Designing a helical minibinder against a PIN domain-containing protein

A patch of nonpolar side chains bordered by charges poses a double problem. A binder must fit the greasy center closely enough to exclude water, while leaving the charged rim either solvated or paired. Our target, a PIN domain-containing protein, presents such a site, built from a helix, a neighboring strand and the N-terminal loop. Every structure and outcome here is a computed view of the interface, not a laboratory result.

Target sequence: MSTHFETVVLDSQGLSAWVAQDRKVLAMFQVFHGMGADLVVSANTIVEVSHSRVNLPRLNWALSRVKVEPVTEQAAKAAAELLKSAGLHGHKYAIDATVAEAALRQPPPVAVLTSDTDDMAKLCNDRVRLIAL

Starting binder, 63 residues: NMSREEKKEFYTLMLNFLMELIRESNGSPDLVKKMKRTIKEAREAGLPDILPRFEEFLREVEQ

Modelled complex:
Amino acid sequence: MSTHFETVVLDSQGLSAWVAQDRKVLAMFQVFHGMGADLVVSANTIVEVSHSRVNLPRLNWALSRVKVEPVTEQAAKAAAELLKSAGLHGHKYAIDATVAEAALRQPPPVAVLTSDTDDMAKLCNDRVRLIAL
Amino acid sequence: NMSREEKKEFYTLMLNFLMELIRESNGSPDLVKKMKRTIKEAREAGLPDILPRFEEFLREVEQ
Repeated sequence: MSTHFETVVLDSQGLSAWVAQDRKVLAMFQVFHGMGADLVVSANTIVEVSHSRVNLPRLNWALSRVKVEPVTEQAAKAAAELLKSAGLHGHKYAIDATVAEAALRQPPPVAVLTSDTDDMAKLCNDRVRLIAL
Repeated sequence: NMSREEKKEFYTLMLNFLMELIRESNGSPDLVKKMKRTIKEAREAGLPDILPRFEEFLREVEQ
């Protein structure tokens, strides 16, 4: 029952909310900063948040504050195995799977900030702490 | 450049989040210390009016 997070991983909703200067997400980040946690995103999260007319200077500033994990061929294959194990279809859950894969590689203890804790739980099992946005 | 009302909202959000983490960790002493620090910061920022319920929560956690 660790109370210190070494790593906090954001899904697209977390990153998008940060770019939009959502007060709740900013407050969470201030708490995590006080713990000394590193913020991490999967590179695919950048693709997902860029669907709308995003504020690019804010996005780039947020990205300068996080570690961006590449989705290599090896990472993609590992994410596919998570989908298979969870019984989830890749067409709908590919991005979630790459977030989960990135989280499972980080120094523990790991938290994942997500808007969909049910799906993320299937992909990560009990190996990370899920925090609802 | 945050207004007093914006500061109140921000500290309230941080303290609410810390309460959630403390509940889920069954009263982690490390998180309790962080919450006490955040309460001190809010008081020094001139926001004593938001603090009573958070202080009561901590009393319940610590007995």

The binder's first helix lies along the target helix running from Arg23 to Met35, and its second helix approaches the target's N-terminal loop. All substitutions are made in the binder. Each candidate is built from, and compared with, the baseline, meaning the best design so far.

(1) We change glutamate 9 to glutamine, phenylalanine 10 to proline and glutamate 24 to leucine. In the baseline, Glu9 rests against the target's Arg23, Phe10 covers its Leu26, Ala27 and Gln30, and Glu24 forms a salt bridge with its Arg129. With these substitutions, predicted affinity falls steeply. The binder has no reliable placement. Proline lacks a backbone NH and may disrupt the first helix, though the loss of acids near target arginines could also contribute.

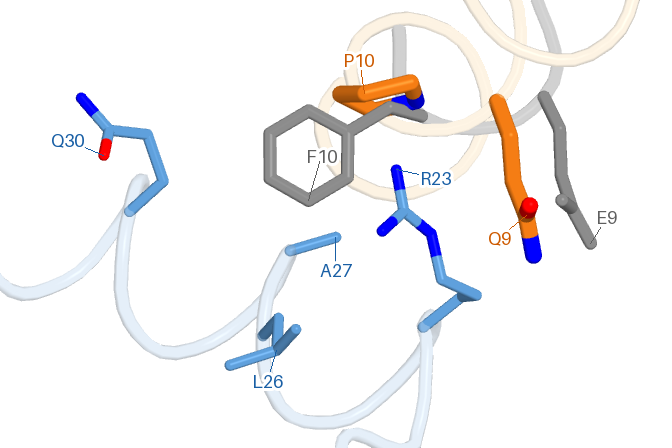
Phenylalanine 10 to proline and glutamate 9 to glutamine, overlaid on the baseline pose near the target's Arg23, Leu26, Ala27 and Gln30, with old side chains gray, new ones orange and target residues blue. In every panel, a dashed line is a polar contact in that particular model; some don't hold up in repeat predictions, and the text doesn't count them.

(2) Here glutamate 9 goes to lysine, leucine 13 to glutamate and methionine 14 to valine. Glu9 touches the target's Arg23, Leu13 its Arg23 and Lys24, and Met14 its Ala27, Gln30 and Val31. This variant will presumably bind far more weakly than the baseline. Its position is uncertain. Lysine may repel the arginine, glutamate puts charge into a nonpolar helix face, and valine has less reach than methionine.

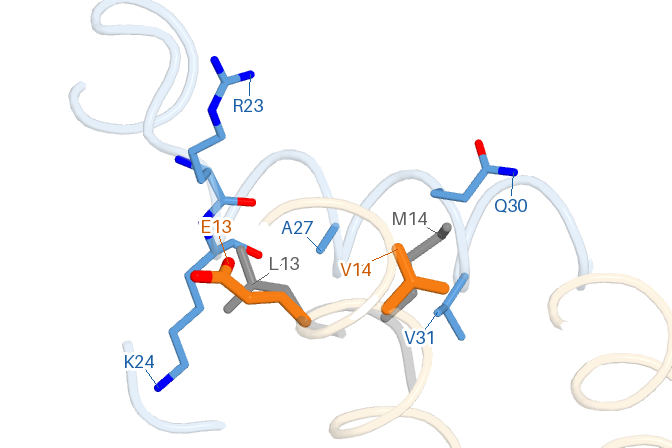
Methionine 14 to valine and leucine 13 to glutamate, with the target's Arg23, Lys24, Ala27, Gln30 and Val31.

(3) This candidate takes phenylalanine 10 to methionine, leucine 13 to phenylalanine and asparagine 26 to aspartate. Phe10 lies over the target's Leu26, Ala27 and Gln30, Leu13 meets its Arg23 and Lys24, and Asn26 sits in a loop without lasting contact. Set against the baseline, the variant is predicted to bind much more weakly. No clear docking emerges. A rigid ring at 13 may crowd the interface, but the substitutions cannot be judged separately.

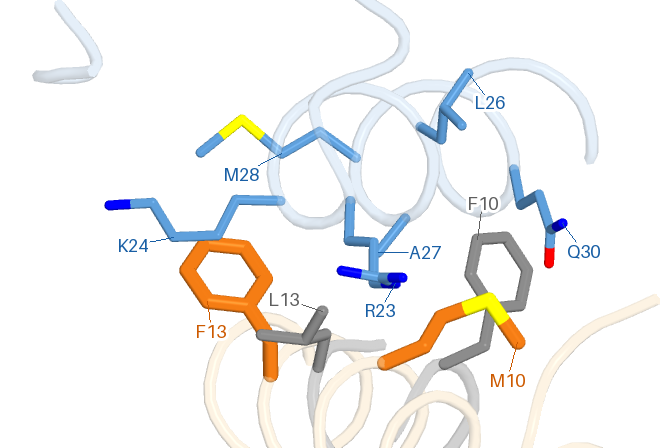
Phenylalanine 10 to methionine and leucine 13 to phenylalanine, with the target's Arg23, Lys24, Leu26, Ala27, Met28 and Gln30.

(4) We change leucine 13 to isoleucine and phenylalanine 17 to tryptophan. Leu13 leans on the target's Arg23 and Lys24, while Phe17 sits among its Met28, Val31, Phe32 and Ile131. The pair severely compromises predicted affinity, and the arrangement of the chains becomes doubtful. Both replacements are hydrophobic, which suggests that shape matters: isoleucine branches close to the backbone, and tryptophan may overfill the nonpolar cluster.

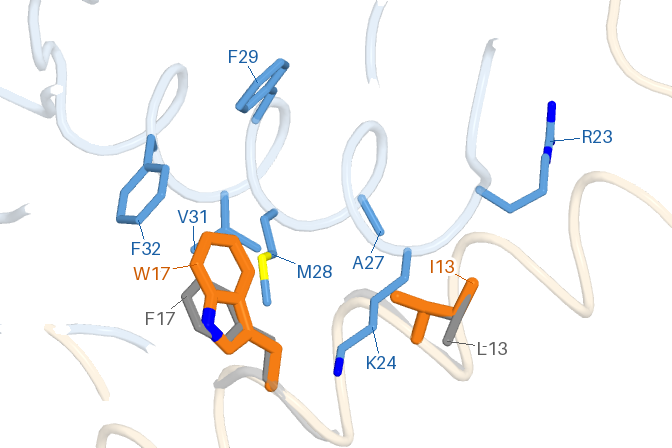
Phenylalanine 17 to tryptophan and leucine 13 to isoleucine, overlaid on the baseline pose among the target's Arg23, Lys24, Met28, Val31 and Phe32.

(5) Now phenylalanine 10 goes to lysine, leucine 13 to asparagine and serine 28 to phenylalanine. Phe10 and Leu13 together cover the target helix from Arg23 to Gln30, and Ser28 hydrogen-bonds to the target's Thr3. The combination is likely a major setback. No convincing complex is predicted. Polar groups at 10 and 13 would be costly to strip of water, and phenylalanine cannot supply the serine's hydroxyl.

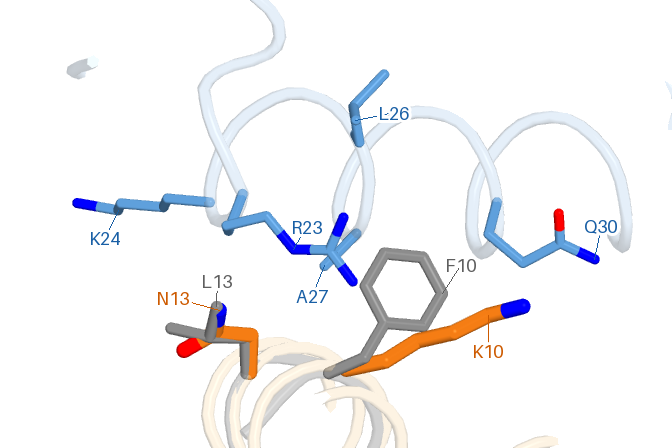
Phenylalanine 10 to lysine and leucine 13 to asparagine, overlaid on the baseline pose beside the target's Arg23, Lys24, Leu26, Ala27 and Gln30.

(6) The substitutions are glutamate 9 to tyrosine, methionine 14 to tyrosine, serine 28 to histidine and aspartate 30 to glutamine. Glu9 meets the target's Arg23, Met14 its Ala27, Gln30 and Val31, and Ser28 its Thr3; Asp30 has no regular partner. With these changes, computed affinity drops sharply. The binder's location is unresolved. One possibility is that tyrosine cannot follow the target surface as the flexible Met14 does.

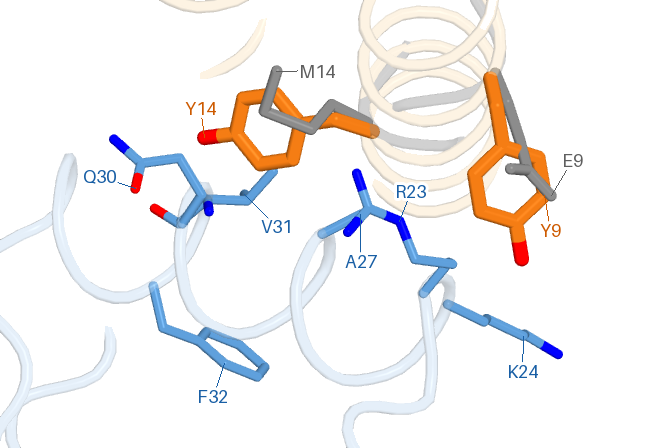
Methionine 14 to tyrosine and glutamate 9 to tyrosine, overlaid on the baseline pose with the target's Arg23, Ala27, Gln30 and Val31.

(7) We change glutamate 9 to leucine, phenylalanine 17 to leucine and aspartate 30 to leucine. Glu9 adjoins the target's Arg23, Phe17 fills the cluster around its Phe32, and Asp30 makes no consistent contact. We expect far weaker binding than the baseline offers. The predicted docking is unreliable. Leucine may underfill the space at 17, and at 9 it offers the arginine no countercharge.

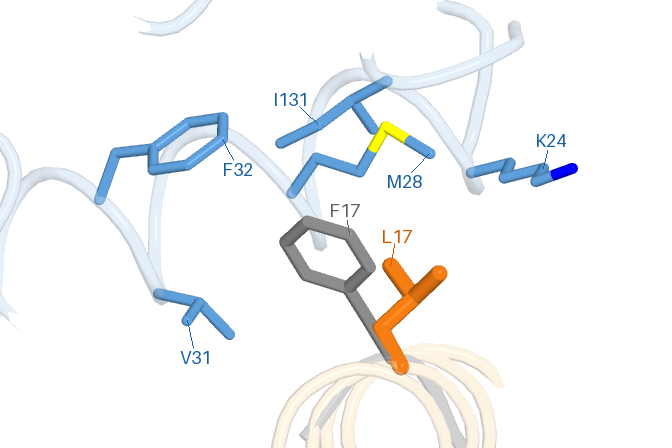
Phenylalanine 17 to leucine, overlaid on the baseline pose among the target's Lys24, Met28, Val31, Phe32 and Ile131.

(8) This candidate takes glutamate 6 to aspartate, leucine 13 to aspartate, leucine 21 to glutamine and serine 25 to leucine. Glu6 grazes the target's Arg23, Leu13 contacts its Arg23 and Lys24, Leu21 brushes its Val31, Met35 and Arg129, and Ser25 touches its Thr3. Of the two designs, the variant is predicted to bind much more weakly, with no settled position. An acid at 13 looks complementary to arginine and lysine, but leucine probably uses their hydrocarbon stems, which aspartate would cover poorly.

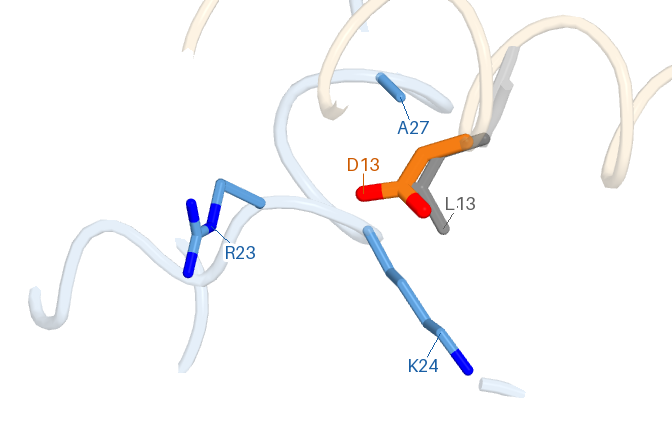
Leucine 13 to aspartate, with the target's Arg23, Lys24 and Ala27.

(9) We change glutamate 9 to tyrosine and phenylalanine 17 to methionine. Glu9 lies beside the target's Arg23, and Phe17 against its Met28, Val31, Phe32 and Ile131. These substitutions greatly reduce predicted affinity, leaving the binding geometry uncertain. Methionine keeps the hydrophobicity but not the flat ring that may suit this cluster. The lost charge at 9 is an equally open explanation.

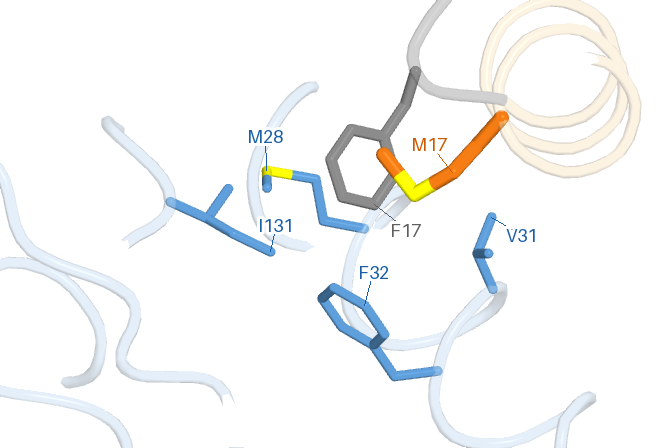
Phenylalanine 17 to methionine, with the target's Met28, Val31, Phe32 and Ile131.

(10) Here phenylalanine 10 goes to methionine and aspartate 30 to serine. Phe10 spans the target's Leu26, Ala27 and Gln30, while Asp30, in the second helix, has no regular partner. The pair is likely an improvement, and it becomes the baseline. Met10 keeps the target's Leu26 and Ala27, and Ser30 lightly meets its Thr3 and His4, although the binder's Lys34 loses contact with the target's Met35. A flexible chain at 10 or a small, neutral one at 30 may let the helices seat better. Met10 also appears in candidate 3, so its companions probably caused that decline.

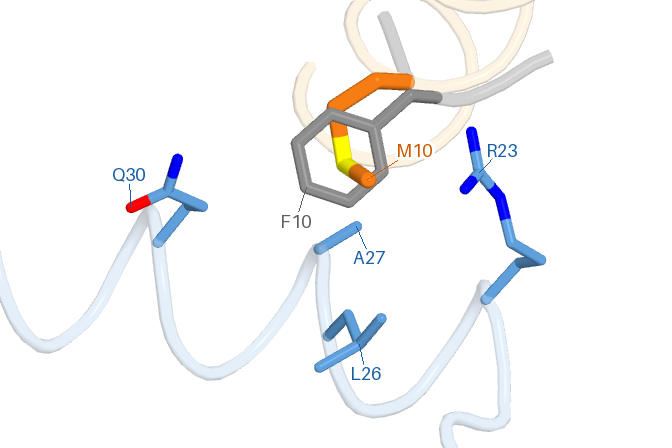
Phenylalanine 10 to methionine, with the target's Arg23, Leu26, Ala27 and Gln30.

(11) We change leucine 31 to phenylalanine, arginine 53 to glutamine and glutamate 60 to arginine. In this baseline, Leu31 only skims the target's Met35, and the other two sit in the third helix without sustained target contact. With these substitutions, predicted affinity rises, and all three carry forward. Phe31 settles against the target's Phe5 and Met35, and the binder's Lys34 regains Met35. The larger ring plausibly fills space that leucine leaves open. Gln53 and Arg60 stay off the interface, though indirect effects are possible.

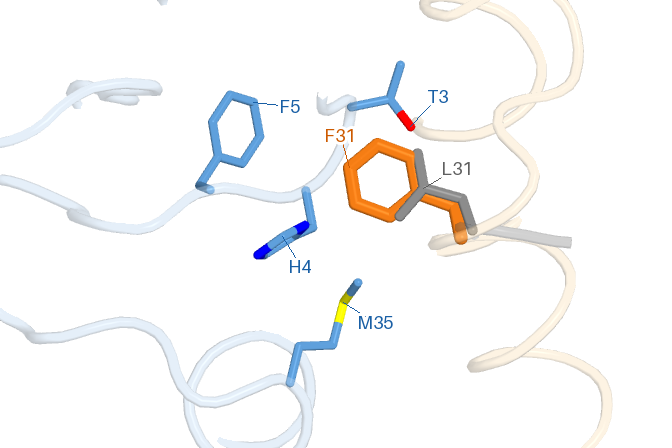
Leucine 31 to phenylalanine, with the target's Thr3, His4, Phe5 and Met35.

(12) The substitutions are methionine 2 to aspartate, leucine 21 to phenylalanine, glutamate 24 to isoleucine and phenylalanine 31 to tyrosine. Met2 grazes the target's Arg23, Leu21 brushes its Val31, Phe32 and Ile131, Glu24 pairs with its Arg129, and Phe31 contacts its Phe5 and Met35. This variant will presumably bind far more weakly than the baseline. Phe21 now takes the target's Phe5, while Tyr31 lies against its Phe32 and Met35. The salt bridge is gone, Asp2 has no partner, and the binder's Phe17 loses the target's Ile131. The new rings may compete for space and displace the first helix.

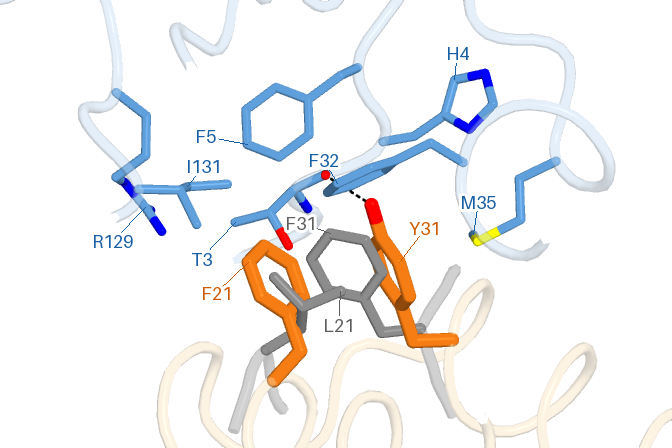
Phenylalanine 31 to tyrosine and leucine 21 to phenylalanine, with the target's Phe5, Phe32, Met35, Arg129 and Ile131.

(13) Now methionine 10 goes to valine, glutamate 24 to aspartate, serine 28 to arginine and lysine 34 to serine. In the same order, the old residues contact the target's Arg23, Leu26 and Ala27; its Arg129, by a salt bridge; its Thr3; and its Gly34 and Met35. Relative to the baseline, modelled binding is much weaker. Arg28 hydrogen-bonds to the backbone of the target's Thr3, but Val10, Asp24 and Ser34 make only glancing contacts. These shorter side chains probably lack the necessary reach.

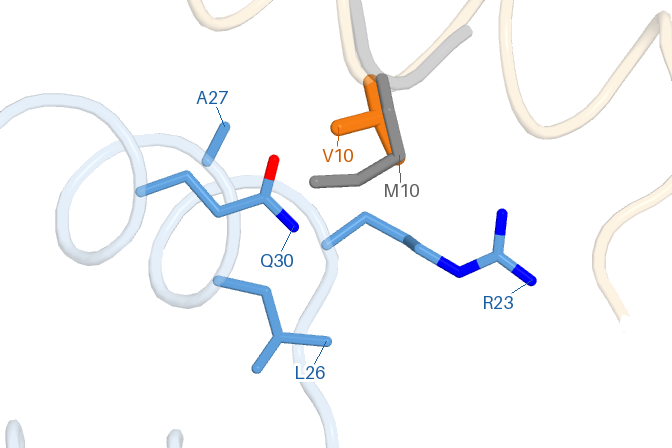
Methionine 10 to valine, with the target's Arg23, Leu26, Ala27 and Gln30.

(14) We change leucine 13 to phenylalanine, methionine 14 to histidine, phenylalanine 17 to alanine and leucine 21 to methionine. These line the first helix, with Leu13 on the target's Arg23, Met14 on its Ala27, Gln30 and Val31, Phe17 in the cluster around its Phe32, and Leu21 at that cluster's edge. The set badly compromises predicted affinity. No dependable complex results. Alanine would leave a cavity at 17, and histidine would bring polarity to the greasy surface beside it.

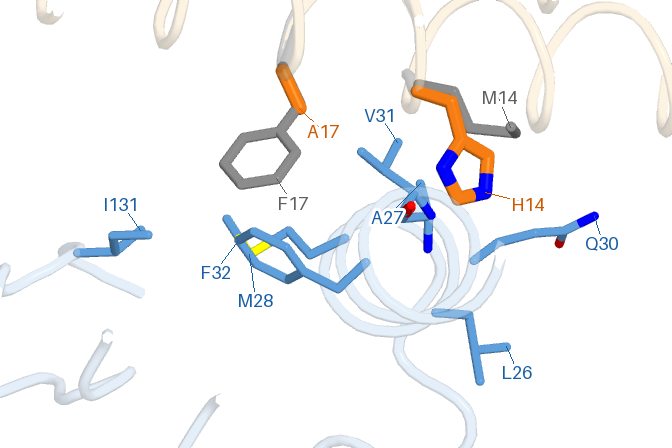
Methionine 14 to histidine and phenylalanine 17 to alanine, overlaid on the baseline pose with the target's Ala27, Met28, Gln30, Val31, Phe32 and Ile131.

(15) This candidate takes methionine 10 to glutamine and serine 28 to glutamine. Met10 covers the target's Arg23, Leu26 and Ala27, and Ser28 touches its Thr3. The pair is likely a setback. Gln28 keeps that threonine contact, but Gln10 only brushes the target's Ala27 and Gln30. Glutamine is about as long as methionine, so the loss suggests that position 10 needs nonpolar character as well as reach.

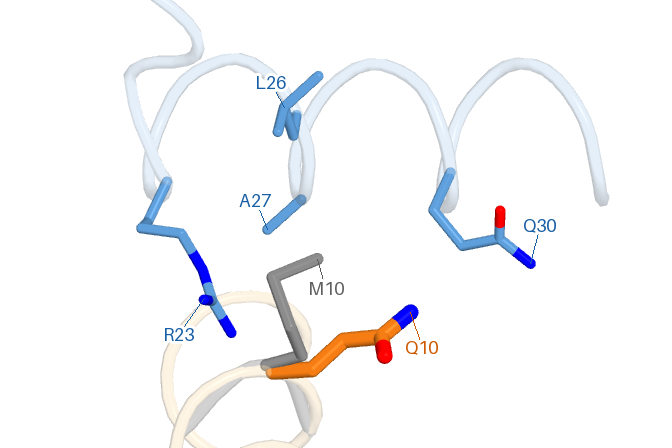
Methionine 10 to glutamine, with the target's Arg23, Leu26, Ala27 and Gln30.

(16) We change methionine 2 to leucine, leucine 18 to alanine and proline 29 to aspartate. Leu18 rests on the target's Val31, while Met2 and Pro29 lightly touch its Arg23 and Thr3, respectively. With these substitutions, computed affinity falls a long way. The binder cannot be placed with confidence. Trimming Leu18 probably uncovers the valine, and removing proline may alter the start of the second helix.

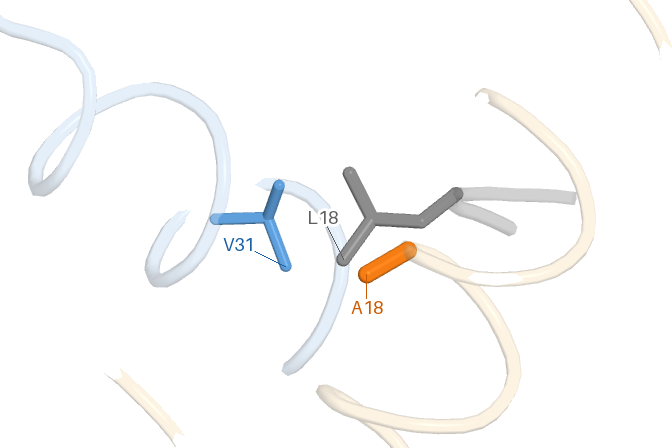
Leucine 18 to alanine, with the target's Val31.

(17) Here glutamate 6 goes to arginine, glutamate 9 to serine and phenylalanine 17 to asparagine. In this baseline, Glu6 has a backbone hydrogen bond with the target's Arg23, Glu9 forms a salt bridge with that arginine, and Phe17 occupies the nonpolar cluster. We expect much weaker binding than the baseline's. The docking is again uncertain. Charge near the arginine presumably turns unfavorable, while asparagine is both small and polar for the space at 17.

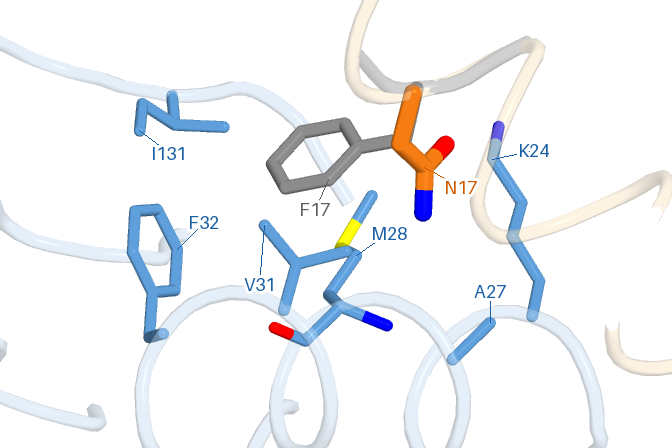
Phenylalanine 17 to asparagine, overlaid on the baseline pose among the target's Met28, Val31, Phe32 and Ile131.

(18) We change methionine 10 to glutamate and phenylalanine 31 to isoleucine. Met10 lies on the target's Arg23, Leu26 and Ala27, and Phe31 on its Phe5 and Met35. Compared with the baseline, the variant is predicted to bind far more weakly. Glu10 turns to hydrogen-bond with the target's Gln30, Ile31 retains only its Met35, and the binder's Lys34 loses that methionine. The new hydrogen bond apparently cannot repay the nonpolar contact surrendered at both positions.

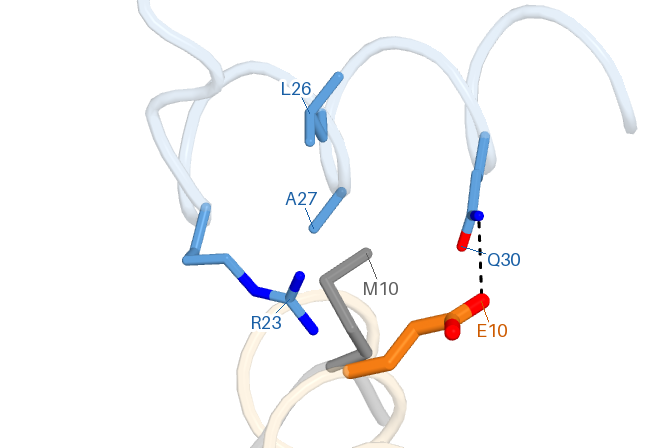
Methionine 10 to glutamate, with the target's Arg23, Leu26, Ala27 and Gln30.

(19) The substitutions are arginine 4 to lysine, glutamate 6 to tyrosine, lysine 34 to histidine and threonine 38 to valine. Glu6 has its backbone hydrogen bond with the target's Arg23, Lys34 lies against the target's Gly34 and Met35, and Arg4 and Thr38 have no lasting contacts. Together they boost predicted affinity, and all four are kept. Tyr6 rests against the target's Arg23 and His34 against its Met35, while Lys4 and Val38 remain off the interface. The binder's Leu13 gains the target's Ala27, and its Leu21 gains the target's Phe5. Rings often sit well against arginine and methionine and may help seat the binder here, but no substitution is tested alone.

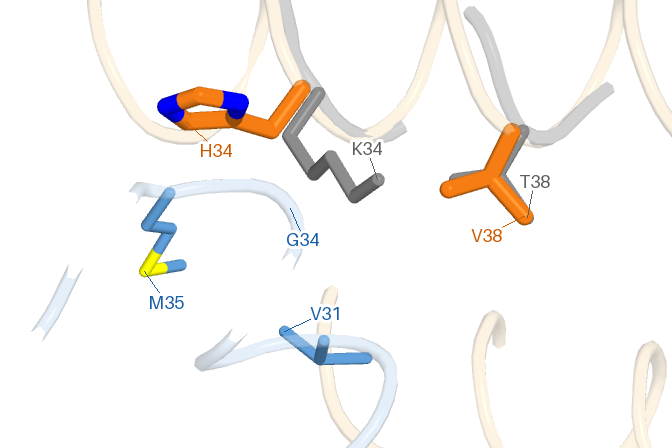
Lysine 34 to histidine and threonine 38 to valine, with the target's Val31, Gly34 and Met35.

Candidate 19 is the best design overall, combining its own substitutions with those of candidates 10 and 11. Its interface is modelled with confidence, and it is predicted to bind far better than the starting design.

Final binder: NMSKEYKKEMYTLMLNFLMELIRESNGSPSFVKHMKRVIKEAREAGLPDILPQFEEFLRRVEQ

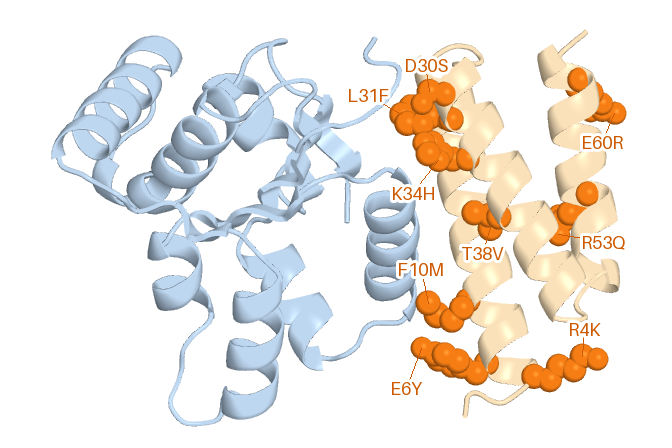
The whole final complex, with the target pale blue, the binder pale orange and side chains that differ from the start as orange spheres.

What does this target want? The predictions favor a continuous nonpolar stripe on the binder's first helix. Phe17 fills the cluster of the target's Met28, Val31, Phe32 and Ile131, flanked by Leu13, Met14, Leu18 and Leu21. Position 10 does best with a long, flexible, nonpolar chain over the target's Leu26 and Ala27. At the rim, the favored design meets the target's Arg23 with an acid at 9 and a ring at 6. On the binder's second helix, a small serine at 30 hydrogen-bonds to the backbone of the target's Thr3, phenylalanine at 31 reaches its Phe5 and Met35, and histidine at 34 adjoins that methionine.

The predictions disfavor polar, charged or shortened side chains in the stripe, proline within the first helix, and extra bulk at 13, 17 or 21. Every candidate that replaces the binder's Glu9, Leu13, Met14, Phe17 or Glu24 fares much worse. Because substitutions always come in groups, these preferences remain inferences, but they point toward preserving the core's shape and seeking gains at its edges.